Client: The target is EspC, a type VII secretion protein from Pseudonocardiaceae, possibly just one domain of it: MGEHGEEFGADLYKLLVVAKDNLPSVAAEYREAASKLGAVLSNLDGVLRRPDLFGGGSLGPVHAAWVALHADAAKFLSDTESSLTDTGEALAQAVNQYAETDHAAKVELDRLRQTVGEPVPDQR

My starting nanobody, numbered sequentially along its chain, is: DVQLVESGGGSVQAGGSLRLSCAASGKLSRRYSAGWFRQAPGKEREGVAAGQGGSGITYYADSVKGRFTVSLDNAENTVYLQMNSLKPEDTALYYCAASDDGGFYGIIELLYDYWGQGTQVTVSS

Structure prediction before any mutation:
């Protein structure tokens, strides 16, 4: 009884670390990349639209291709960030649901949360 | 189909503040992009500020950085633009725009699918 619940509770704690620390930490890297890409693209778009650089107010196929290529990259970065964040949220919900169905596992999970710590992403 | 309606425009003296709101009538994803654009008389429309729902990513044009703040309220399906330290050069028709395909697009006008009709901001000397 105690050994089985302790092992399952420890497994739940390990999954909670993935859900609340590992996945959000990687998602934050994709979020930073998406932010940087959006900033670069916004600055370059302003430059590429200037009349002196491209012969006056006509936007050519180069600008359209440039926008389309970079929109794909921006979408990929944001979709990846969103997927990692949503997966972490779903995994944390699953951990909590399993803990509610096994009292010994819940006790051990809560003990580890208190003694080892609440999993959180690296703040640095 | 998403419809955007801006509000909060008006007249204010230089140095004053205004808060624009943009309410969306359709459902937007938690990762939608929203942007604010403006068009002064006789000028091309220009990007002002952008944000992405859920992620907290923002971008600001240099001319407004430090004075304007964009925020997105996913629960209310509303985008805000807080404009502080307003200058006569900020006088324009302000548009809200959104893109619901999940990318963060900064102030790249071509990537926004939904547009409001605009709200006038007038800043007097």
């Amino acid at each position: 009884m105690g050994e089985h619940g302790e092992e399952f509770g420890a497994d739940l704690y390990k999954l909670l670390v993935v859900a609340k620390d590992n996945l959000p930490s990687v998602a934050a890297e994709y979020r930073e990349a998406a932010s940087k890409l959006g900033a670069v693209l916004s600055n370059l778009d302003g430059v590429l639209r200037r009349p002196d650089l491209f012969g006056g107010g006509s936007l050519g196929p180069v600008h359209a291709a440039w926008v389309a290529l970079h929109a794909d990259a921006a979408k990929f970065l944001s979709d990846t960030e969103s997927s990692l964040t949503d997966t972490g949220e779903a995994l944390a919900q699953a951990v909590n649901q399993y803990a509610e169905t096994d009292h010994a596992a819940k006790v051990e999970l809560d003990r580890l949360r208190q003694t080892v710590g609440e999993p959180v992403p690296d703040q640095r | 189909d998403v419809q955007l309606v801006e509000s909060g425009g008006g007249s204010v003296q230089a140095g004053g503040s205004l808060r624009l709101s943009c309410a969306a009538s359709g459902k937007l994803s938690r990762r939608y992009s929203a942007g604010w654009f403006r068009q002064a008389p006789g000028k091309e429309r220009e990007g002002v500020a952008a944000g992405q729902g859920g992620s907290g990513i923002t971008y600001y044009a240099d001319s407004v950085k430090g004075r304007f703040t964009v925020s997105l309220d996913n629960a209310e399906n509303t985008v805000y633009l807080q404009m502080n330290s307003l200058k006569p050069e900020d006088t324009a028709l302000y548009y809200c725009a959104a893109s619901d395909d999940g990318g963060f697009y900064g102030i790249i006008e071509l990537l926004y699918d939904y547009w409001g009709q605009g709200t006038q901001v007038t800043v007097s000397s």

How does it sit?

Consultant: Every structure and effect on binding here is a model's prediction, and experiments could disagree. The nanobody lies across the target's helices. Its CDR1 forms salt bridges with target Glu81 and Glu89, CDR2 covers the stretch from target Arg31 to Ser42, and CDR3 reaches target residues including Leu41, Val67 and Ala71. The best design at each point is the parent for the next variant.

Client: Binder Arg31, in CDR1, pairs with target Glu81 and rests against Ser82. Does Arg31→Tyr tighten or loosen binding?

Consultant: It loosens it sharply, by the look of the prediction. No reliable pose emerges, perhaps because tyrosine has no positive charge to offer the glutamate.

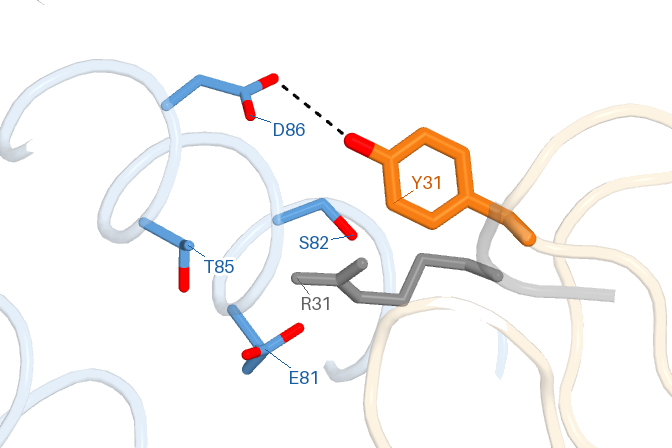
Binder Arg31→Tyr near target Glu81 and Ser82, with the old side chain gray, the new one orange and target residues blue. Throughout, dashed lines are the polar contacts of just the one model drawn; the description keeps to bonds found in a majority of the models.

Client: Binder Tyr59, in CDR2, lies on target Ala39 and Ser42, while Ile108, in CDR3, touches Leu41, Asp45 and Val67. Should I prioritize Tyr59→Glu with Ile108→Val?

Consultant: No, predicted binding falls steeply. The complex becomes uncertain. Losing the aromatic ring could be responsible, but the two mutations cannot be separated here.

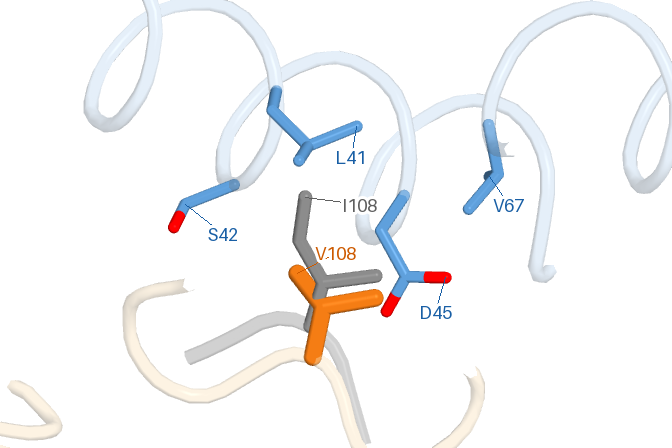
Binder Ile108→Val near target Leu41, Asp45 and Val67.

Client: With only Ile108→Ser, at that same Leu41, Asp45 and Val67 patch, does the binder attach better?

Consultant: Yes, it is predicted to attach better, and this becomes the parent. Serine still touches Leu41 and Asp45 and adds a hydrogen bond to the latter, so a small polar group may suit this acidic neighbor. The gain comes despite losing the Val67 contact and two links elsewhere, binder Arg30 to target Glu89 and binder Phe104 to target Ser78.

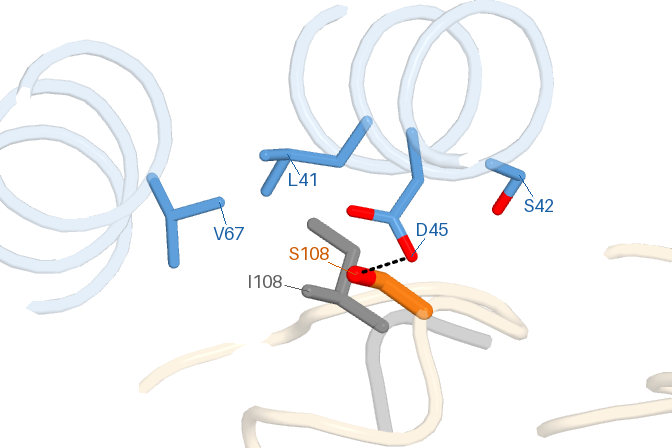
Binder Ile108→Ser near target Leu41, Asp45 and Val67.

Client: Binder Leu111, in CDR3, sits against target Val67 and Ala71. Does Leu111→Lys lose or gain affinity?

Consultant: It gains predicted affinity and is carried forward. Lysine keeps only Ala71, but binder Tyr105 picks up Leu41 and binder Leu110 picks up Val67. Meanwhile, binder Gly102 loses a backbone hydrogen bond to Ser78, and Ser108 stops packing against Asp45. The benefit may come from the loop resettling.

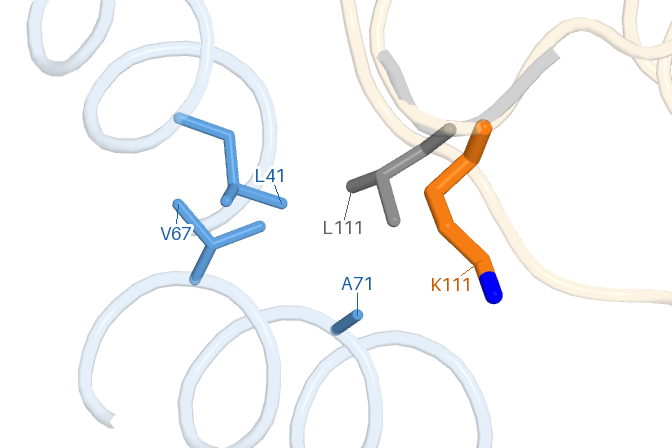
Binder Leu111→Lys near target Val67 and Ala71.

Client: Binder Ile107, in CDR3, touches target Ser42 and hydrogen-bonds to it through the backbone. Is binding tighter or looser with Ile107→Ala?

Consultant: Seemingly neither in the model, so the parent stays. Alanine gives up the packing, and binder Ile57 slips off target Ala34, but the backbone bond survives. That bond probably matters more than the side chain.

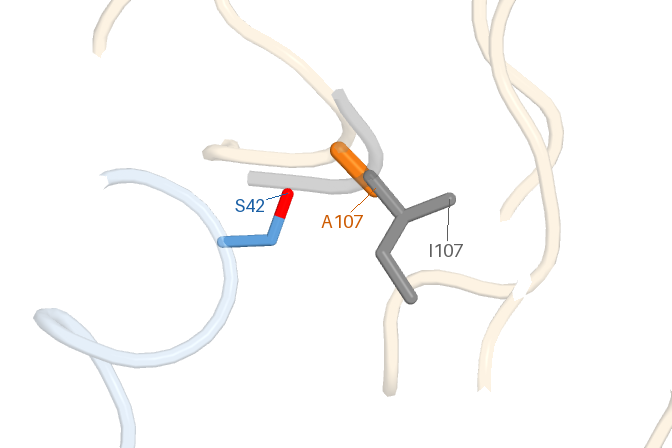
Binder Ile107→Ala beside target Ser42.

Client: Binder Ile57, in CDR2, covers target Arg31, Ala34 and Ser35. Is Ile57→Arg worth prioritizing?

Consultant: No, binding is expected to drop heavily. There is no dependable pose. Arginine may be too long for this spot, and it would bring a positive charge close to the target's own Arg31.

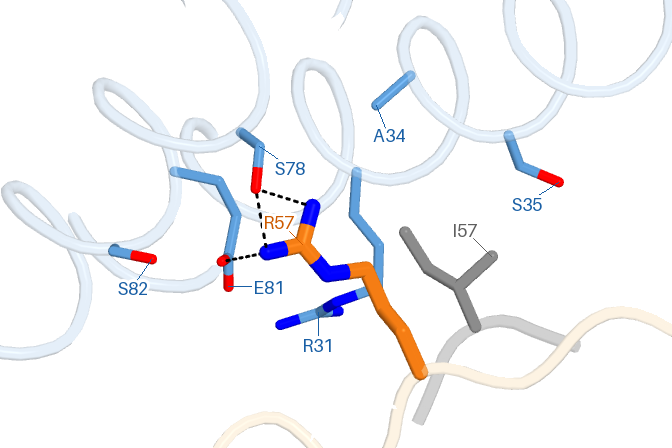
Binder Ile57→Arg near target Arg31, Ala34 and Ser35.

Client: Binder Gly103, in CDR3, only grazes target Ala74, Lys75 and Ser78. Does Gly103→Arg attach better?

Consultant: No, it attaches far less well in the prediction, with no settled placement. A glycine this close to a helix may leave no room for a large side chain, especially a positive one beside Lys75.

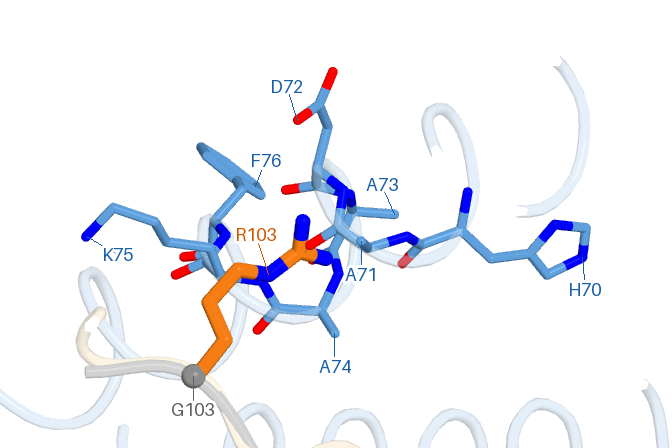
Binder Gly103→Arg, laid onto the parent's pose, near target Ala74 and Lys75.

Client: Next along, binder Phe104 lies over target Gly38. Does Phe104→Ala lose or gain affinity?

Consultant: It loses a great deal of predicted affinity, and the pose becomes unreliable. Glycine leaves an open patch on a helix, which a ring can plausibly cover and a methyl group cannot.

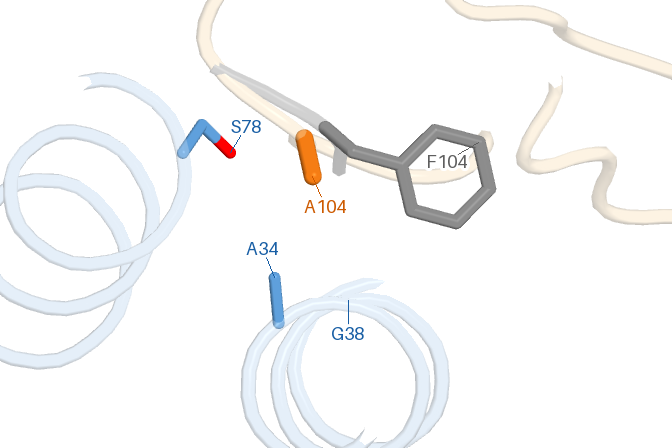
Binder Phe104→Ala near target Ala34, Gly38 and Ser78.

Client: Back at binder Arg31, with its Glu81 salt bridge and Ser82 contact, does Arg31→Gln tighten or loosen binding?

Consultant: It looks much looser in the model, which finds no convincing complex. Glutamine can hydrogen-bond but, like tyrosine, is neutral. Both results suggest that the charge pairing matters.

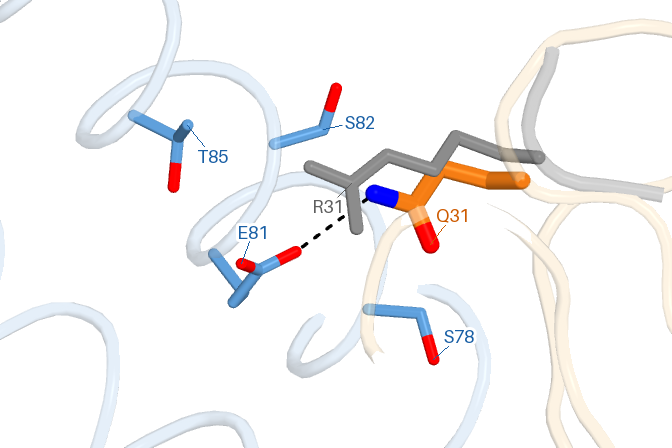
Binder Arg31→Gln near target Glu81 and Ser82.

Client: Should I prioritize Tyr59→Arg, replacing the binder's ring on target Ala39 and Ser42?

Consultant: No, computed binding falls a long way, and the pose is in doubt. These small target residues probably favor a flat, uncharged partner, which also fits the earlier variant containing Glu59.

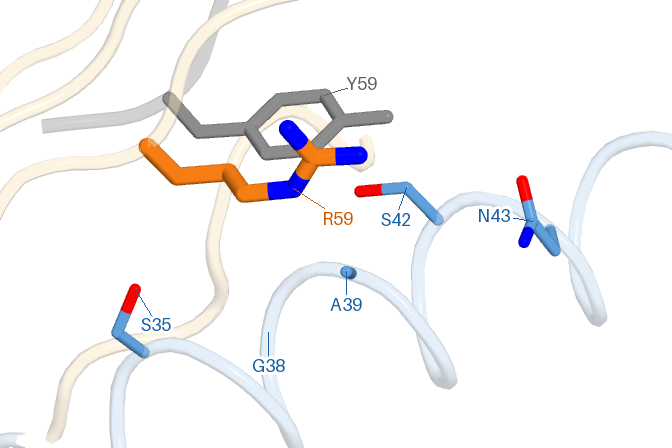
Binder Tyr59→Arg near target Ala39 and Ser42.

Client: Binder Gly53, in CDR2, has no lasting target contact, and Phe104 covers target Gly38. Does Gly53→Ala with Phe104→Trp attach better?

Consultant: Yes, the prediction has it attaching better, and both mutations enter the parent. Ala53 also makes no consistent contact. Trp104 forms a backbone hydrogen bond to target Ser78 in place of the Gly38 packing. The larger ring might seat the loop differently, or alanine might stiffen CDR2, but neither can be credited alone.

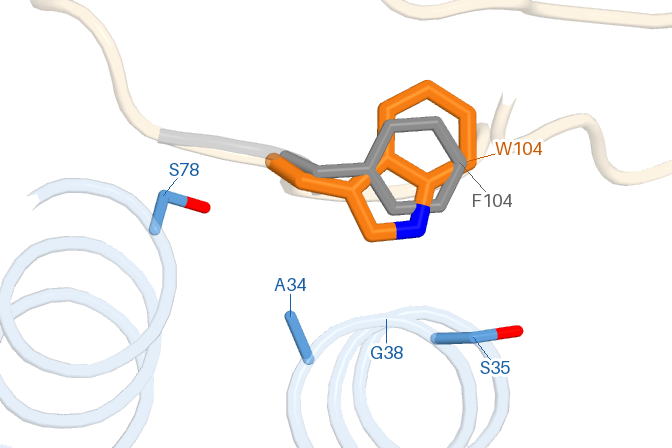
Binder Phe104→Trp near target Gly38 and Ser78.

Client: Binder Leu110, in CDR3, leans on target Val67. Does Leu110→Ser lose or gain affinity?

Consultant: Neither, as modelled, so leucine stays. Serine has no persistent contact with the target, which suggests that this hydrophobic touch contributes little.

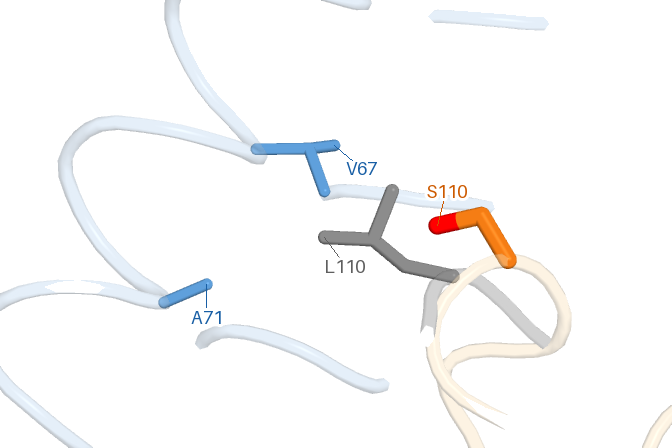
Binder Leu110→Ser near target Val67 and Ala71.

Client: Binder Ser55, in CDR2, rests on target Arg31. If I combine Ser55→Gly with Leu110→Ser at the Val67 contact, is binding tightened or loosened?

Consultant: Greatly loosened, going by the prediction. Gly55 merely brushes target Arg31, and Ser110 hardly reaches Asp45 and Val67. Since Leu110→Ser alone changes little, suspicion falls on the glycine or the combination. Glycine removes packing and may make CDR2 too flexible.

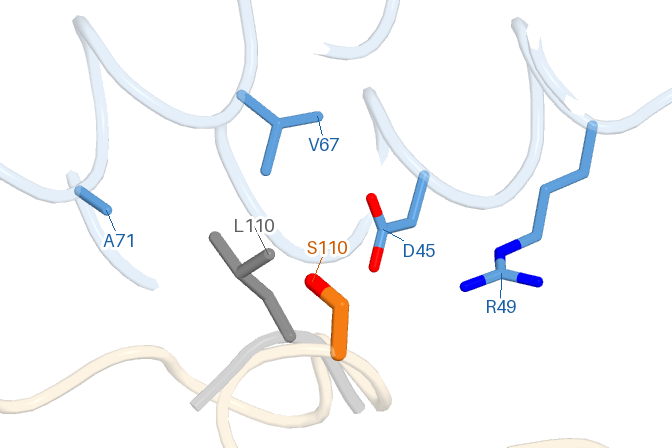
Binder Leu110→Ser near target Asp45 and Val67.

Client: Binder Tyr105, in CDR3, spans target Leu41, Ala71 and Ala74. Should Tyr105→Ile be a priority?

Consultant: No, expected binding drops sharply, and no trustworthy pose remains. Isoleucine is hydrophobic, but its short, branched shape probably cannot bridge these residues as the ring does.

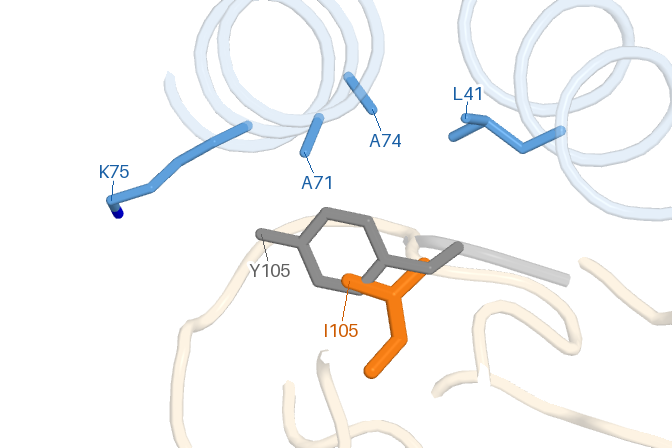
Binder Tyr105→Ile, laid onto the parent's pose, near target Leu41, Ala71 and Ala74.

Client: In CDR3, binder Asp101 makes a backbone hydrogen bond to target Lys75, and Ser108 touches Leu41. Does Asp101→Tyr with Ser108→Lys attach better?

Consultant: No, it is predicted to attach much less well, and its placement is unresolved. Lysine could crowd the Leu41 patch, and tyrosine removes a negative charge near Lys75. Either or both might be responsible.

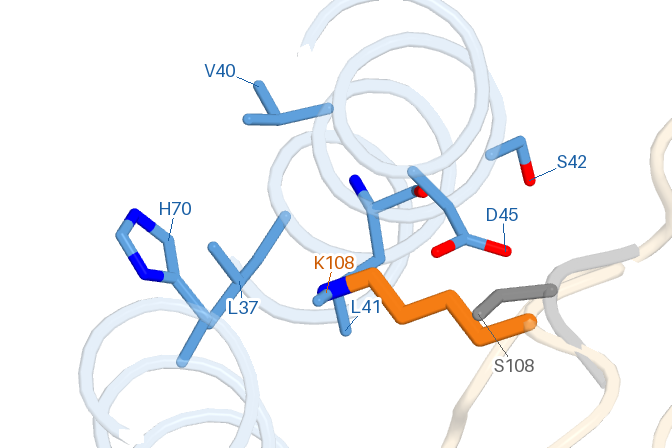
Binder Ser108→Lys, laid onto the parent's pose, near target Leu41 and Asp45.

Client: Binder Ile57 now touches target Arg31 and Ser35. Does Ile57→Phe lose or gain affinity?

Consultant: It loses heavily in predicted affinity. Phenylalanine keeps both contacts and adds Ala34, while binder Ser55 comes off target Arg31. These changes hardly explain so large a drop, though both phenylalanine and arginine may be too bulky here.

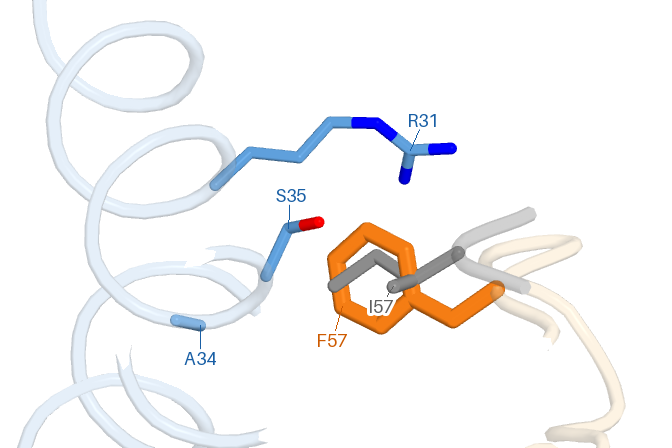
Binder Ile57→Phe near target Arg31, Ala34 and Ser35.

Client: Which design comes out best overall?

Consultant: The one carrying Gly53→Ala, Phe104→Trp, Ile108→Ser and Leu111→Lys: DVQLVESGGGSVQAGGSLRLSCAASGKLSRRYSAGWFRQAPGKEREGVAAGQAGSGITYYADSVKGRFTVSLDNAENTVYLQMNSLKPEDTALYYCAASDDGGWYGISELKYDYWGQGTQVTVSS

Its predicted binding is far better than the starting design's, and its interface is modelled with confidence. Binder Arg30 now pairs with target Asp86, and framework Glu44 with target Arg49. Ser108 retains only its Leu41 contact, and Lys111 is no longer among the steady contacts.

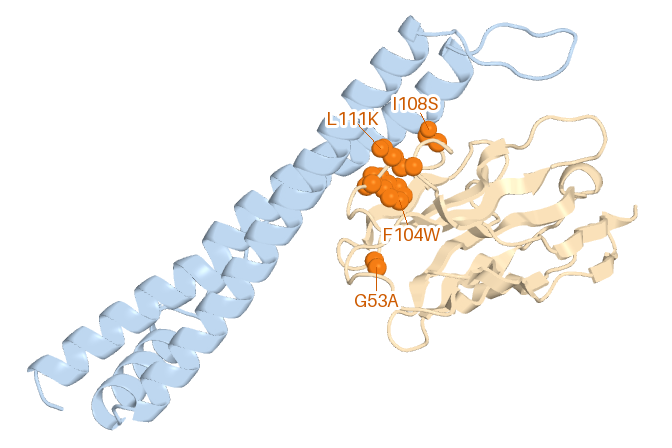
The final complex, with the target pale blue, the binder pale orange and side chains that differ from the start as orange spheres.

Client: So what does this target want from a binder?

Consultant: The predictions favor arginine at binder position 31, facing target Glu81, and aromatic rings at binder 59 over Ala39 and Ser42, at 104 near Gly38 and Ser78, and at 105 across Leu41, Ala71 and Ala74. They favor isoleucine at binder 57, and probably serine at 55, against the target's Arg31. In CDR3, they prefer glycine at 103, serine over isoleucine at 108, and lysine over leucine at 111. Binder positions 107 and 110 each tolerate a smaller side chain, with the backbone at 107 still bonding to target Ser42. The changes they argue against are neutralizing binder Arg31, removing those rings, and adding bulk or positive charge at binder 57 or 103.